Scientist: How does a binder grip a mostly helical surface where acidic side chains surround a small nonpolar patch? It has to cover the patch without burying carboxylates that have no polar partner. That is the problem this site on a CAP domain-containing protein from Flavobacteriaceae poses for a nanobody.

The target sequence is MRLLLVSLIMVFLASSCSPDPIEPTDIPSAINAVEVEHELLGIVNAHRSALGQGDLAFSPVAYEHANDHNDYMVATGSLSHHNFSLRASQISSETNAEFVAENIAKGYSTAAEAFQNWLDSPNHKNTLEDDFTHTAISVKVDDNGTFYYTQLFYR

The starting nanobody is QVQLQESGGGLVQTGGSLRLSCKASGRTSSIKMMAWSRQAPGKQREFVASIFPSSGYTYYSGSVKGRFTVSRDNAKETVYLQMNDLKPEDSAVYYCAAGTNFGNAVKLEYYDYWGRGTQVTVSS

Folding the sequences together gives this model.
């Protein structure tokens, strides 16, 4: 199954005259903006090439973790590195990575806007330009049309 | 299928300016990246400039940065290369390219369709 949507937990409505089915729970709803994910990786790698750096290779492992973190940020409506130490530890365990970093953003509707805001921040810029080998970018759009970005890097 | 036709090449003196155009036709909605490359006699084809049409983000090789500007008119399906302060080493056949997938826009292997080229000659 290639479906990357958040796990669906069904909440059944309260009853009428008969016994209630299982009540559904609210499920955070966010859809990957896959074209924005691909464009942003292209922008990052073109920027790195202009500095003489190598391309970052896409990591399916990092992509799963980036999606999970975006699901957290969508559910809370916040911009946060919550549980980054756990994500980094899990990525290291699964890939033998020695160093993991993370850039996040919220509210930019295009890859170029998100990238430029990272580039304008010295800490995010240093991460974009560091000697990483692998990356993944998750971009999710919530029900209100708000974009959430998580890029994980490792070497 | 995408077709690309370059125009605007010619002879110009050192220090001069020239504007190249690349008109795209066919399945132009599939274009994700566009680039200019060039090839001088006896040399390998090299990257010159590129643009992501959706975002307007542009890239330049070090040899042309500050002198050349790439831009796109989406309504006309045309990409331009404004070349200022031209030097004899800028003499080459200039090729337009289009990629139908996102990728590293400064690497020519990411471009699927190529124009026939237009000659630029810069005299000293």
């Amino acid at each position: 199954m290639r479906l990357l949507l958040v796990s669906l937990i069904m909440v059944f409505l309260a009853s009428s005259c008969s016994p209630d089915p299982i009540e559904p729970t609210d499920i955070p709803s966010a859809i990957n903006a896959v074209e924005v994910e691909h464009e942003l990786l292209g922008i990052v790698n073109a920027h790195r090439s202009a500095l003489g750096q190598g391309d970052l290779a896409f990591s399916p492992v990092a992509y799963e973790h980036a999606n999970d973190h975006n699901d957290y940020m969508v559910a809370t409506g916040s911009l946060s590195h919550h549980n980054f130490s756990l994500r980094a530890s899990q990525i290291s365990s699964e890939t033998n990575a020695e160093f993991v970093a993370e850039n996040i953003a919220k509210g930019y509707s295009t890859a170029a806007e998100a990238f430029q805001n990272w580039l304008d921040s010295p800490n995010h810029k240093n991460t974009l330009e560091d000697d990483f080998t692998h990356t993944a970018i998750s971009v999710k759009v919530d029900d209100n049309g708000t974009f959430y970005y998580t890029q994980l890097f490792y070497r | 299928q995408v077709q690309l036709q370059e125009s605007g090449g010619g002879l110009v003196q050192t220090g001069g300016s020239l504007r190249l155009s690349c008109k795209a036709s066919g399945r132009t909605s599939s274009i994700k990246m566009m680039a200019w490359s060039r090839q001088a006699p006896g040399k390998q084809r090299e990257f010159v400039a590129s643009i992501f049409p959706s975002s307007g983000y542009t890239y330049y090789s070090g040899s042309v940065k500050g002198r050349f500007t790439v831009s796109r008119d989406n309504a006309k399906e045309t990409v331009y290369l404004q070349m200022n302060d031209l030097k004899p080493e800028d003499s080459a056949v200039y090729y337009c390219a289009a990629g139908t997938n996102f990728g590293n826009a400064v690497k020519l292997e990411y471009y699927d369709y190529w124009g026939r080229g237009t000659q630029v000659t810069v005299s000293s």

Numbering runs sequentially along each chain, with no antibody scheme. How do the two meet?

Colleague: The structures and binding effects I describe may be plausible, but all are computed and none is measured. In the binder's CDR1, K32 forms a salt bridge with target E35. In CDR2, S54 and S55 hydrogen-bond to target E39, while F52, Y57 and Y59 gather around target I43. In CDR3, F102 lies against target E35, H38 and E39, and V106 against A46. Binder N104 hydrogen-bonds to the target's N45 backbone, S49 and D55, and binder K107 pairs with that same aspartate.

Scientist: What happens with S55M/F102L/V106L?

Colleague: That mutant is a far poorer predicted binder than the starting design. Methionine cannot reproduce the serine hydroxyl's bond to target E39, and leucine at 102 replaces a broad ring. No reliable bound structure emerges, so I cannot describe new contacts or blame any one mutation.

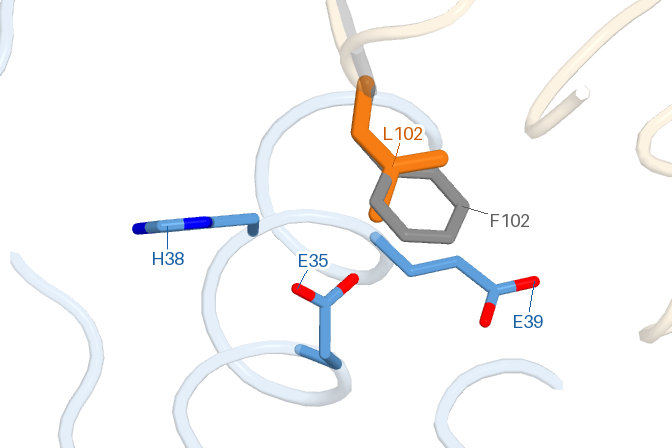
F102L near target E35, H38 and E39, with the mutant laid onto the earlier pose, the old side chain gray, the new one orange and target residues blue. The close-ups each come from a single predicted structure, whose polar contacts are dashed; only those that persist from model to model count as bonds in the text.

Scientist: And S55T/F102N?

Colleague: It underperforms badly in silico, and its placement on the target is uncertain. Threonine keeps a hydroxyl but adds a branch, while asparagine offers much less surface to target E35, H38 and E39 than phenylalanine does. Either could be responsible.

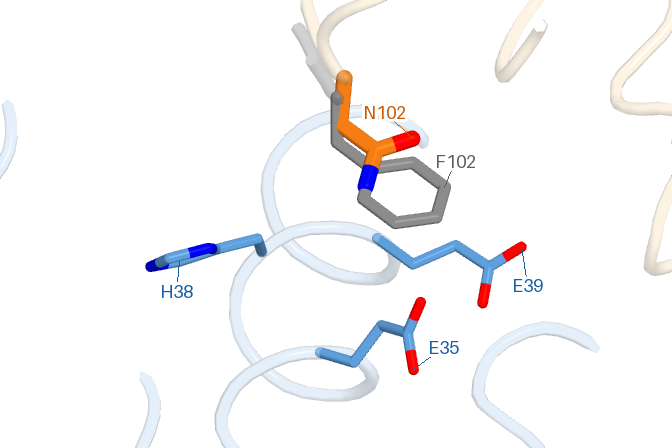
F102N beside target E35, H38 and E39.

Scientist: What about F52N/F102W/G103A?

Colleague: Together they are expected to hurt a great deal. The binder gives up the F52 ring over target E39, G42 and I43, enlarges residue 102, and adds a methyl where G103 grazes target G42. Lost packing and crowding are both possible, but there is no dependable pose to distinguish them.

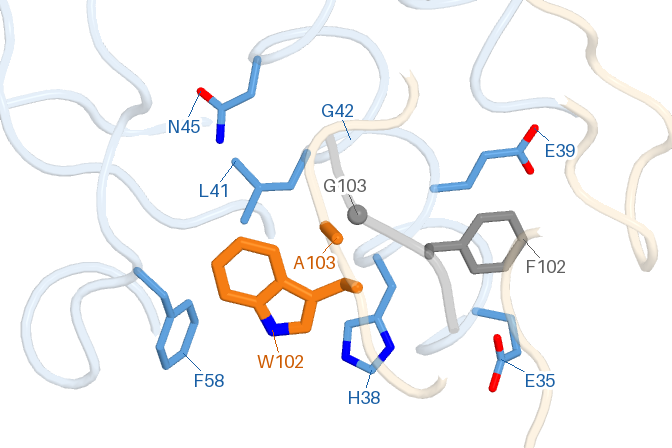
F102W/G103A with target residues including H38, L41, G42 and N45.

Scientist: How does N104H fare alone?

Colleague: It is a much poorer predicted binder, with no convincing docked arrangement. The asparagine amide can both donate and accept hydrogen bonds among target N45, S49 and D55. Histidine is polar too, but I infer that its larger ring cannot match that geometry.

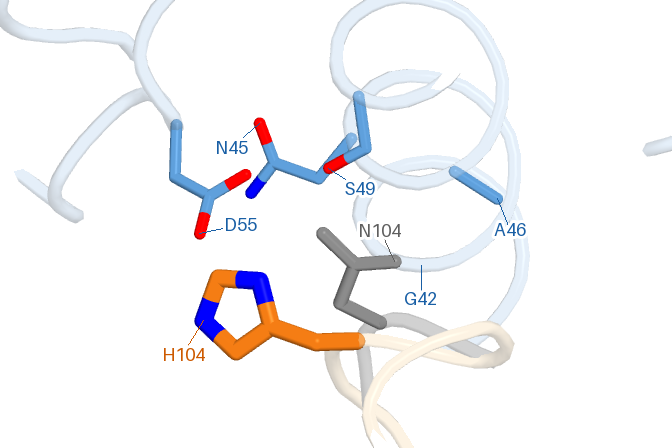
N104H among target N45, A46, S49 and D55.

Scientist: What does F52W/Y59L/A105R do?

Colleague: It underperforms by a wide margin in silico. Leucine lacks the hydroxyl that Y59 can offer the backbone of target I43, and the other mutations add bulk near target G42. The helix may not accommodate that, though the complex is too uncertain to tell.

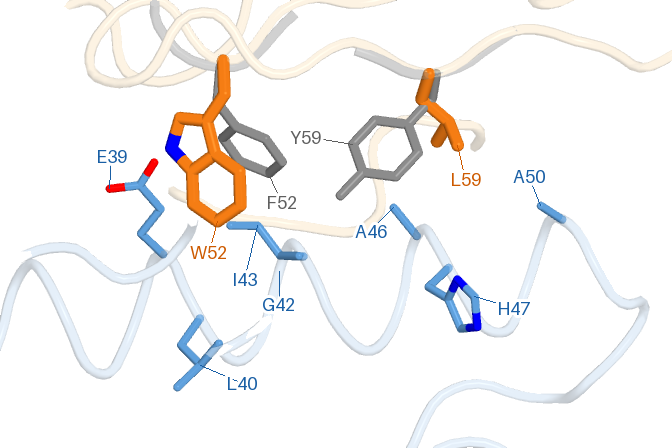
F52W/Y59L laid onto the earlier pose, near target E39, G42, I43 and A46.

Scientist: And N104H/K107R?

Colleague: This pair is expected to hurt severely, and no binding mode is well defined. Arginine keeps the positive charge facing target D55, but it does not rescue N104H. Its own effect remains unknown.

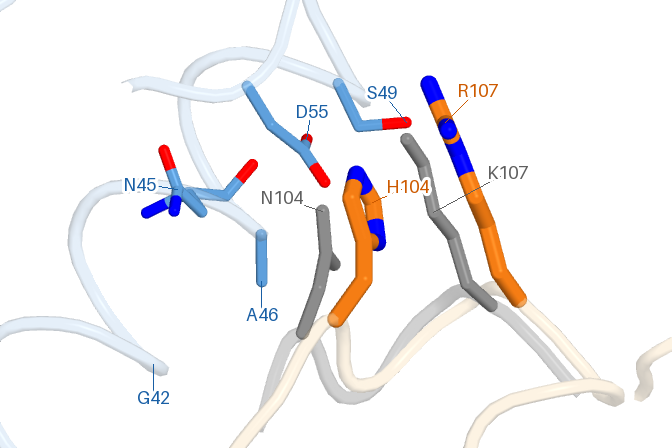
N104H/K107R near target N45, S49 and D55.

Scientist: What comes of N104S/Y110G?

Colleague: A far poorer predicted binder, again without a trustworthy pose. Serine is probably too short to reach the asparagine's partners. Binder Y110 only brushes target D55, although glycine there could also loosen CDR3.

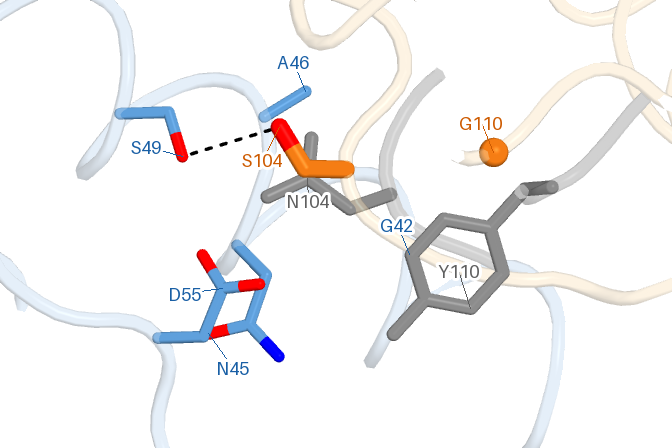
N104S/Y110G with target N45, A46, S49 and D55.

Scientist: How about V106T?

Colleague: It outperforms the starting design in silico and becomes the current lead. Valine rests against target A46, and threonine keeps that contact while also touching S49. The shapes are nearly identical, so a hydroxyl may simply suit this polar edge better than a methyl, though no new hydrogen bond appears.

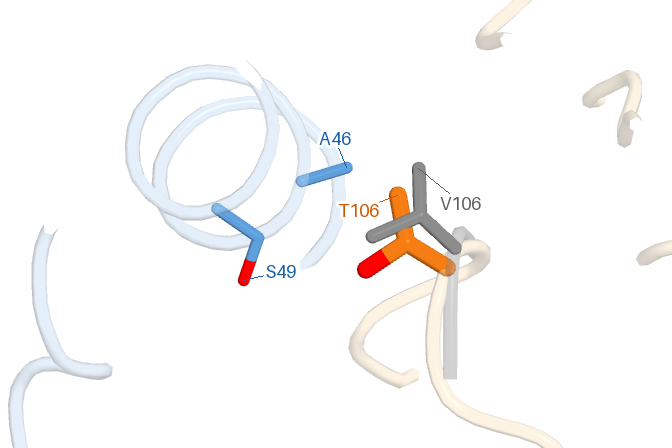
V106T beside target A46 and S49.

Scientist: With V106T carried forward, what does K32D do?

Colleague: It is expected to hurt greatly. The lysine's salt bridge with target E35 is no longer possible, and the nanobody has no clear placement. Repulsion is the likely reason, since the mutation puts a carboxylate opposite an acidic stretch of helix.

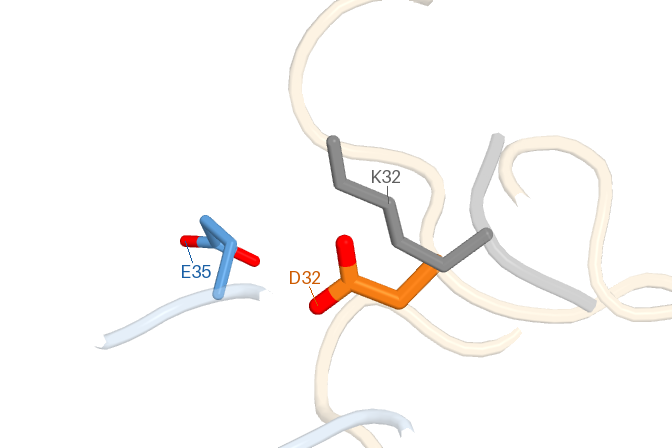
K32D near target E35.

Scientist: And S54H?

Colleague: That is a poorer predicted binder than the current lead. Serine hydrogen-bonds to target E39, whereas histidine finds no lasting partner, perhaps because its ring fits less readily there. Binder N104 picks up packing against target A46, which apparently does not compensate.

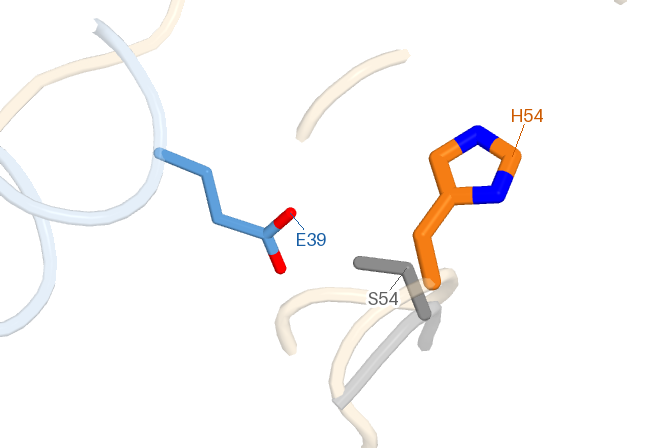
S54H near target E39.

Scientist: What is the result of F52Y/Y59K?

Colleague: It underperforms heavily in silico, leaving the bound arrangement unresolved. In the current lead, F52 covers target G42 and I43, and Y59 covers A46. An added hydroxyl and a charged amine may both be ill suited to that nonpolar stretch.

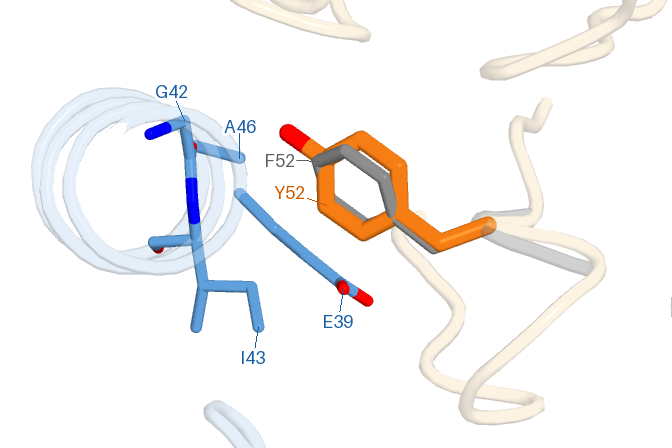
F52Y laid onto the earlier pose, with target E39, G42, I43 and A46.

Scientist: What about K32W/F102R?

Colleague: This is a better predicted binder, and both mutations join V106T in the current lead. W32 trades the salt bridge for packing against target H38 and E39. Residue 102 keeps target H38 but leaves E39 for L41 and F58, which arginine's long hydrocarbon stem could suit. Binder G103 gains a backbone hydrogen bond to target N45, while S54 loses its bond to target E39 and Y57 its bond to the A112 backbone. The interface shifts in several places, so neither mutation can take sole credit.

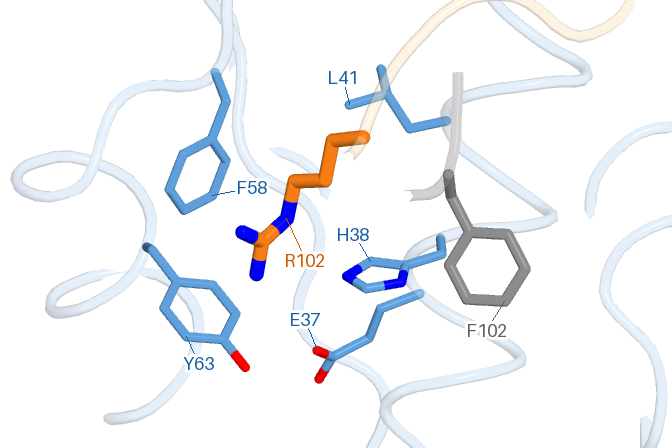
F102R near target H38, L41 and F58, with the old binder laid onto the new pose.

Scientist: How does I31N/F52T compare?

Colleague: It is a much poorer predicted binder. Yet N31 hydrogen-bonds to target E35, which isoleucine hardly reaches, and T52 keeps the contacts with target E39 and I43 while adding a hydrogen bond to E39. Binder W32 does lose its packing on target H38, and Y110 on D55, but the contacts do not explain so large a drop. Extra hydrogen bonds need not pay off, since polar groups must give up water to form them.

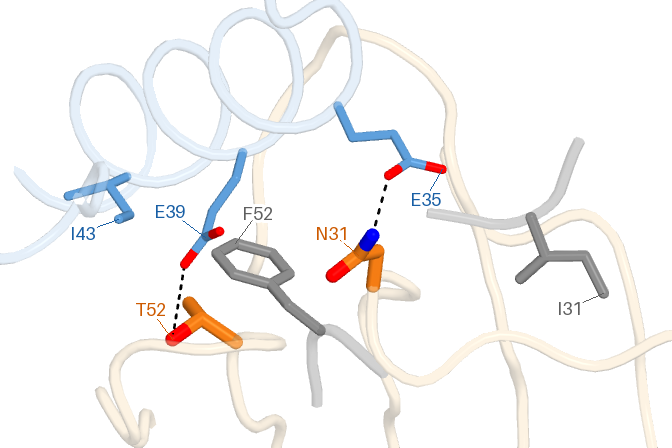
I31N/F52T with target E35, E39 and I43.

Scientist: And M33Y/R102F/A105F?

Colleague: These are expected to help, and all three pass into the current lead. Where A105 only skims target G42, F105 spreads across G42, I43 and A46. Glycine and alanine leave a low spot on a helix, plausibly a good seat for a ring. The restored F102 keeps arginine's contacts with target H38, L41 and F58 and adds E37. Residue 33 makes no persistent target contact before or after. Binder F52 and Y59 lose their packing on I43 and A46, respectively, so F105 seems to take over that patch, though its contribution is not isolated.

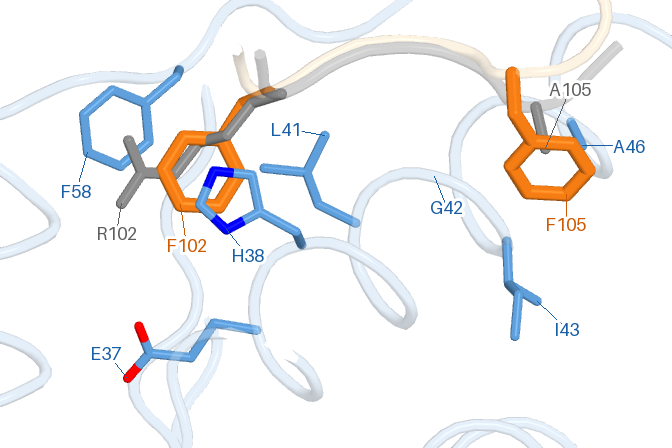
R102F/A105F with target residues including H38, L41, G42, I43, A46 and F58.

Scientist: What does N104S do by itself here?

Colleague: It underperforms sharply in silico. Asparagine hydrogen-bonds to the target's N45 backbone, S49 and D55, while serine scarcely reaches them. Neighboring F105 also loses target I43. This supports the inference that the position needs the amide's length and shape as well as its polarity.

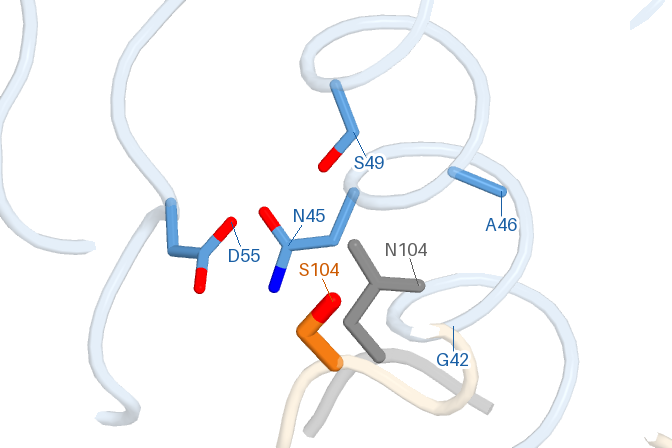
N104S among target G42, N45, A46, S49 and D55.

Scientist: And F102Y?

Colleague: Predicted binding is about the same, so the current lead keeps phenylalanine. Tyrosine still lies against target H38, L41 and F58, though no longer E37. The shared ring seems to do the work, with no evident benefit from the hydroxyl.

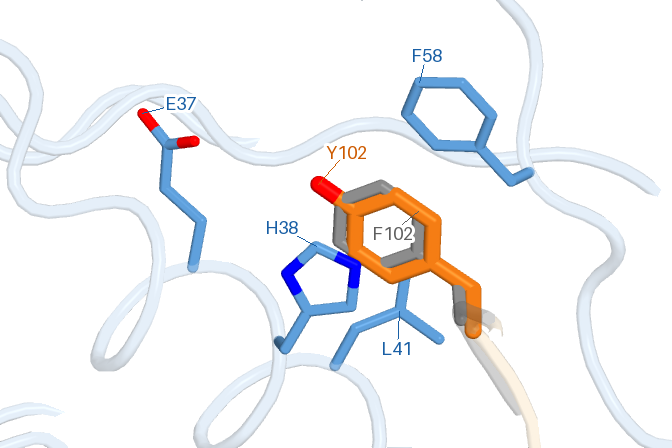
F102Y beside target E37, H38, L41 and F58.

Scientist: What happens with F52N/N104S/K107S?

Colleague: The combination is expected to hurt substantially, and it yields no credible complex. It removes the ring against target E39, shortens residue 104 and takes away the charge paired with target D55. N104S is very damaging alone, so this says little about the other two.

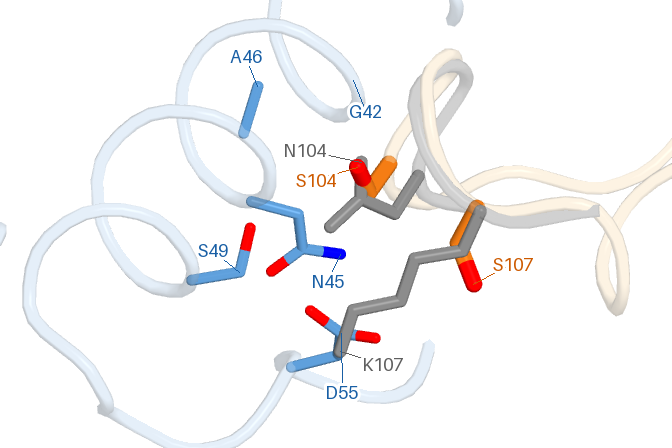
N104S/K107S laid onto the earlier pose, near target N45, S49 and D55.

Scientist: Which design comes out best overall?

Colleague: The one carrying K32W/M33Y/A105F/V106T, with residue 102 back at phenylalanine. It is a far better predicted binder than the starting nanobody, and its interface is modelled with confidence.

Its sequence is QVQLQESGGGLVQTGGSLRLSCKASGRTSSIWYMAWSRQAPGKQREFVASIFPSSGYTYYSGSVKGRFTVSRDNAKETVYLQMNDLKPEDSAVYYCAAGTNFGNFTKLEYYDYWGRGTQVTVSS

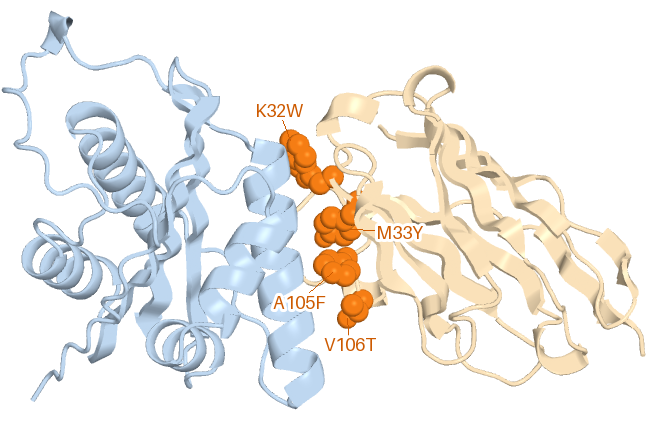
The whole final complex, with the target pale blue, the binder pale orange and the side chains of K32W/M33Y/A105F/V106T as orange spheres.

Scientist: So what does this target want from a binder?

Colleague: The predictions favor a precise polar anchor flanked by broad packing. The anchor is binder N104, bonded to target N45, S49 and D55, with support from the G103 backbone and from K107 and Y110 at D55. Beside it, threonine is preferred to valine at 106. The favored design places F105 over target G42, I43 and A46, and W32 against V34, E35 and H38, with a hydrogen bond to H38, although both rings arrive alongside other mutations. At 102, phenylalanine and tyrosine serve about equally against target H38, L41 and F58, and arginine can occupy that surface too. In CDR2, the favored design keeps S54 small, S55 bonded to target E39, and rings at 52 and 57.

The predictions argue against histidine or serine at 104, histidine at 54, and aspartate at 32 facing the acidic helix. Every mutant that replaces F52 also fares much worse, though none changes it alone. Above all, they favor covering the helix's nonpolar patches while leaving the asparagine anchor intact.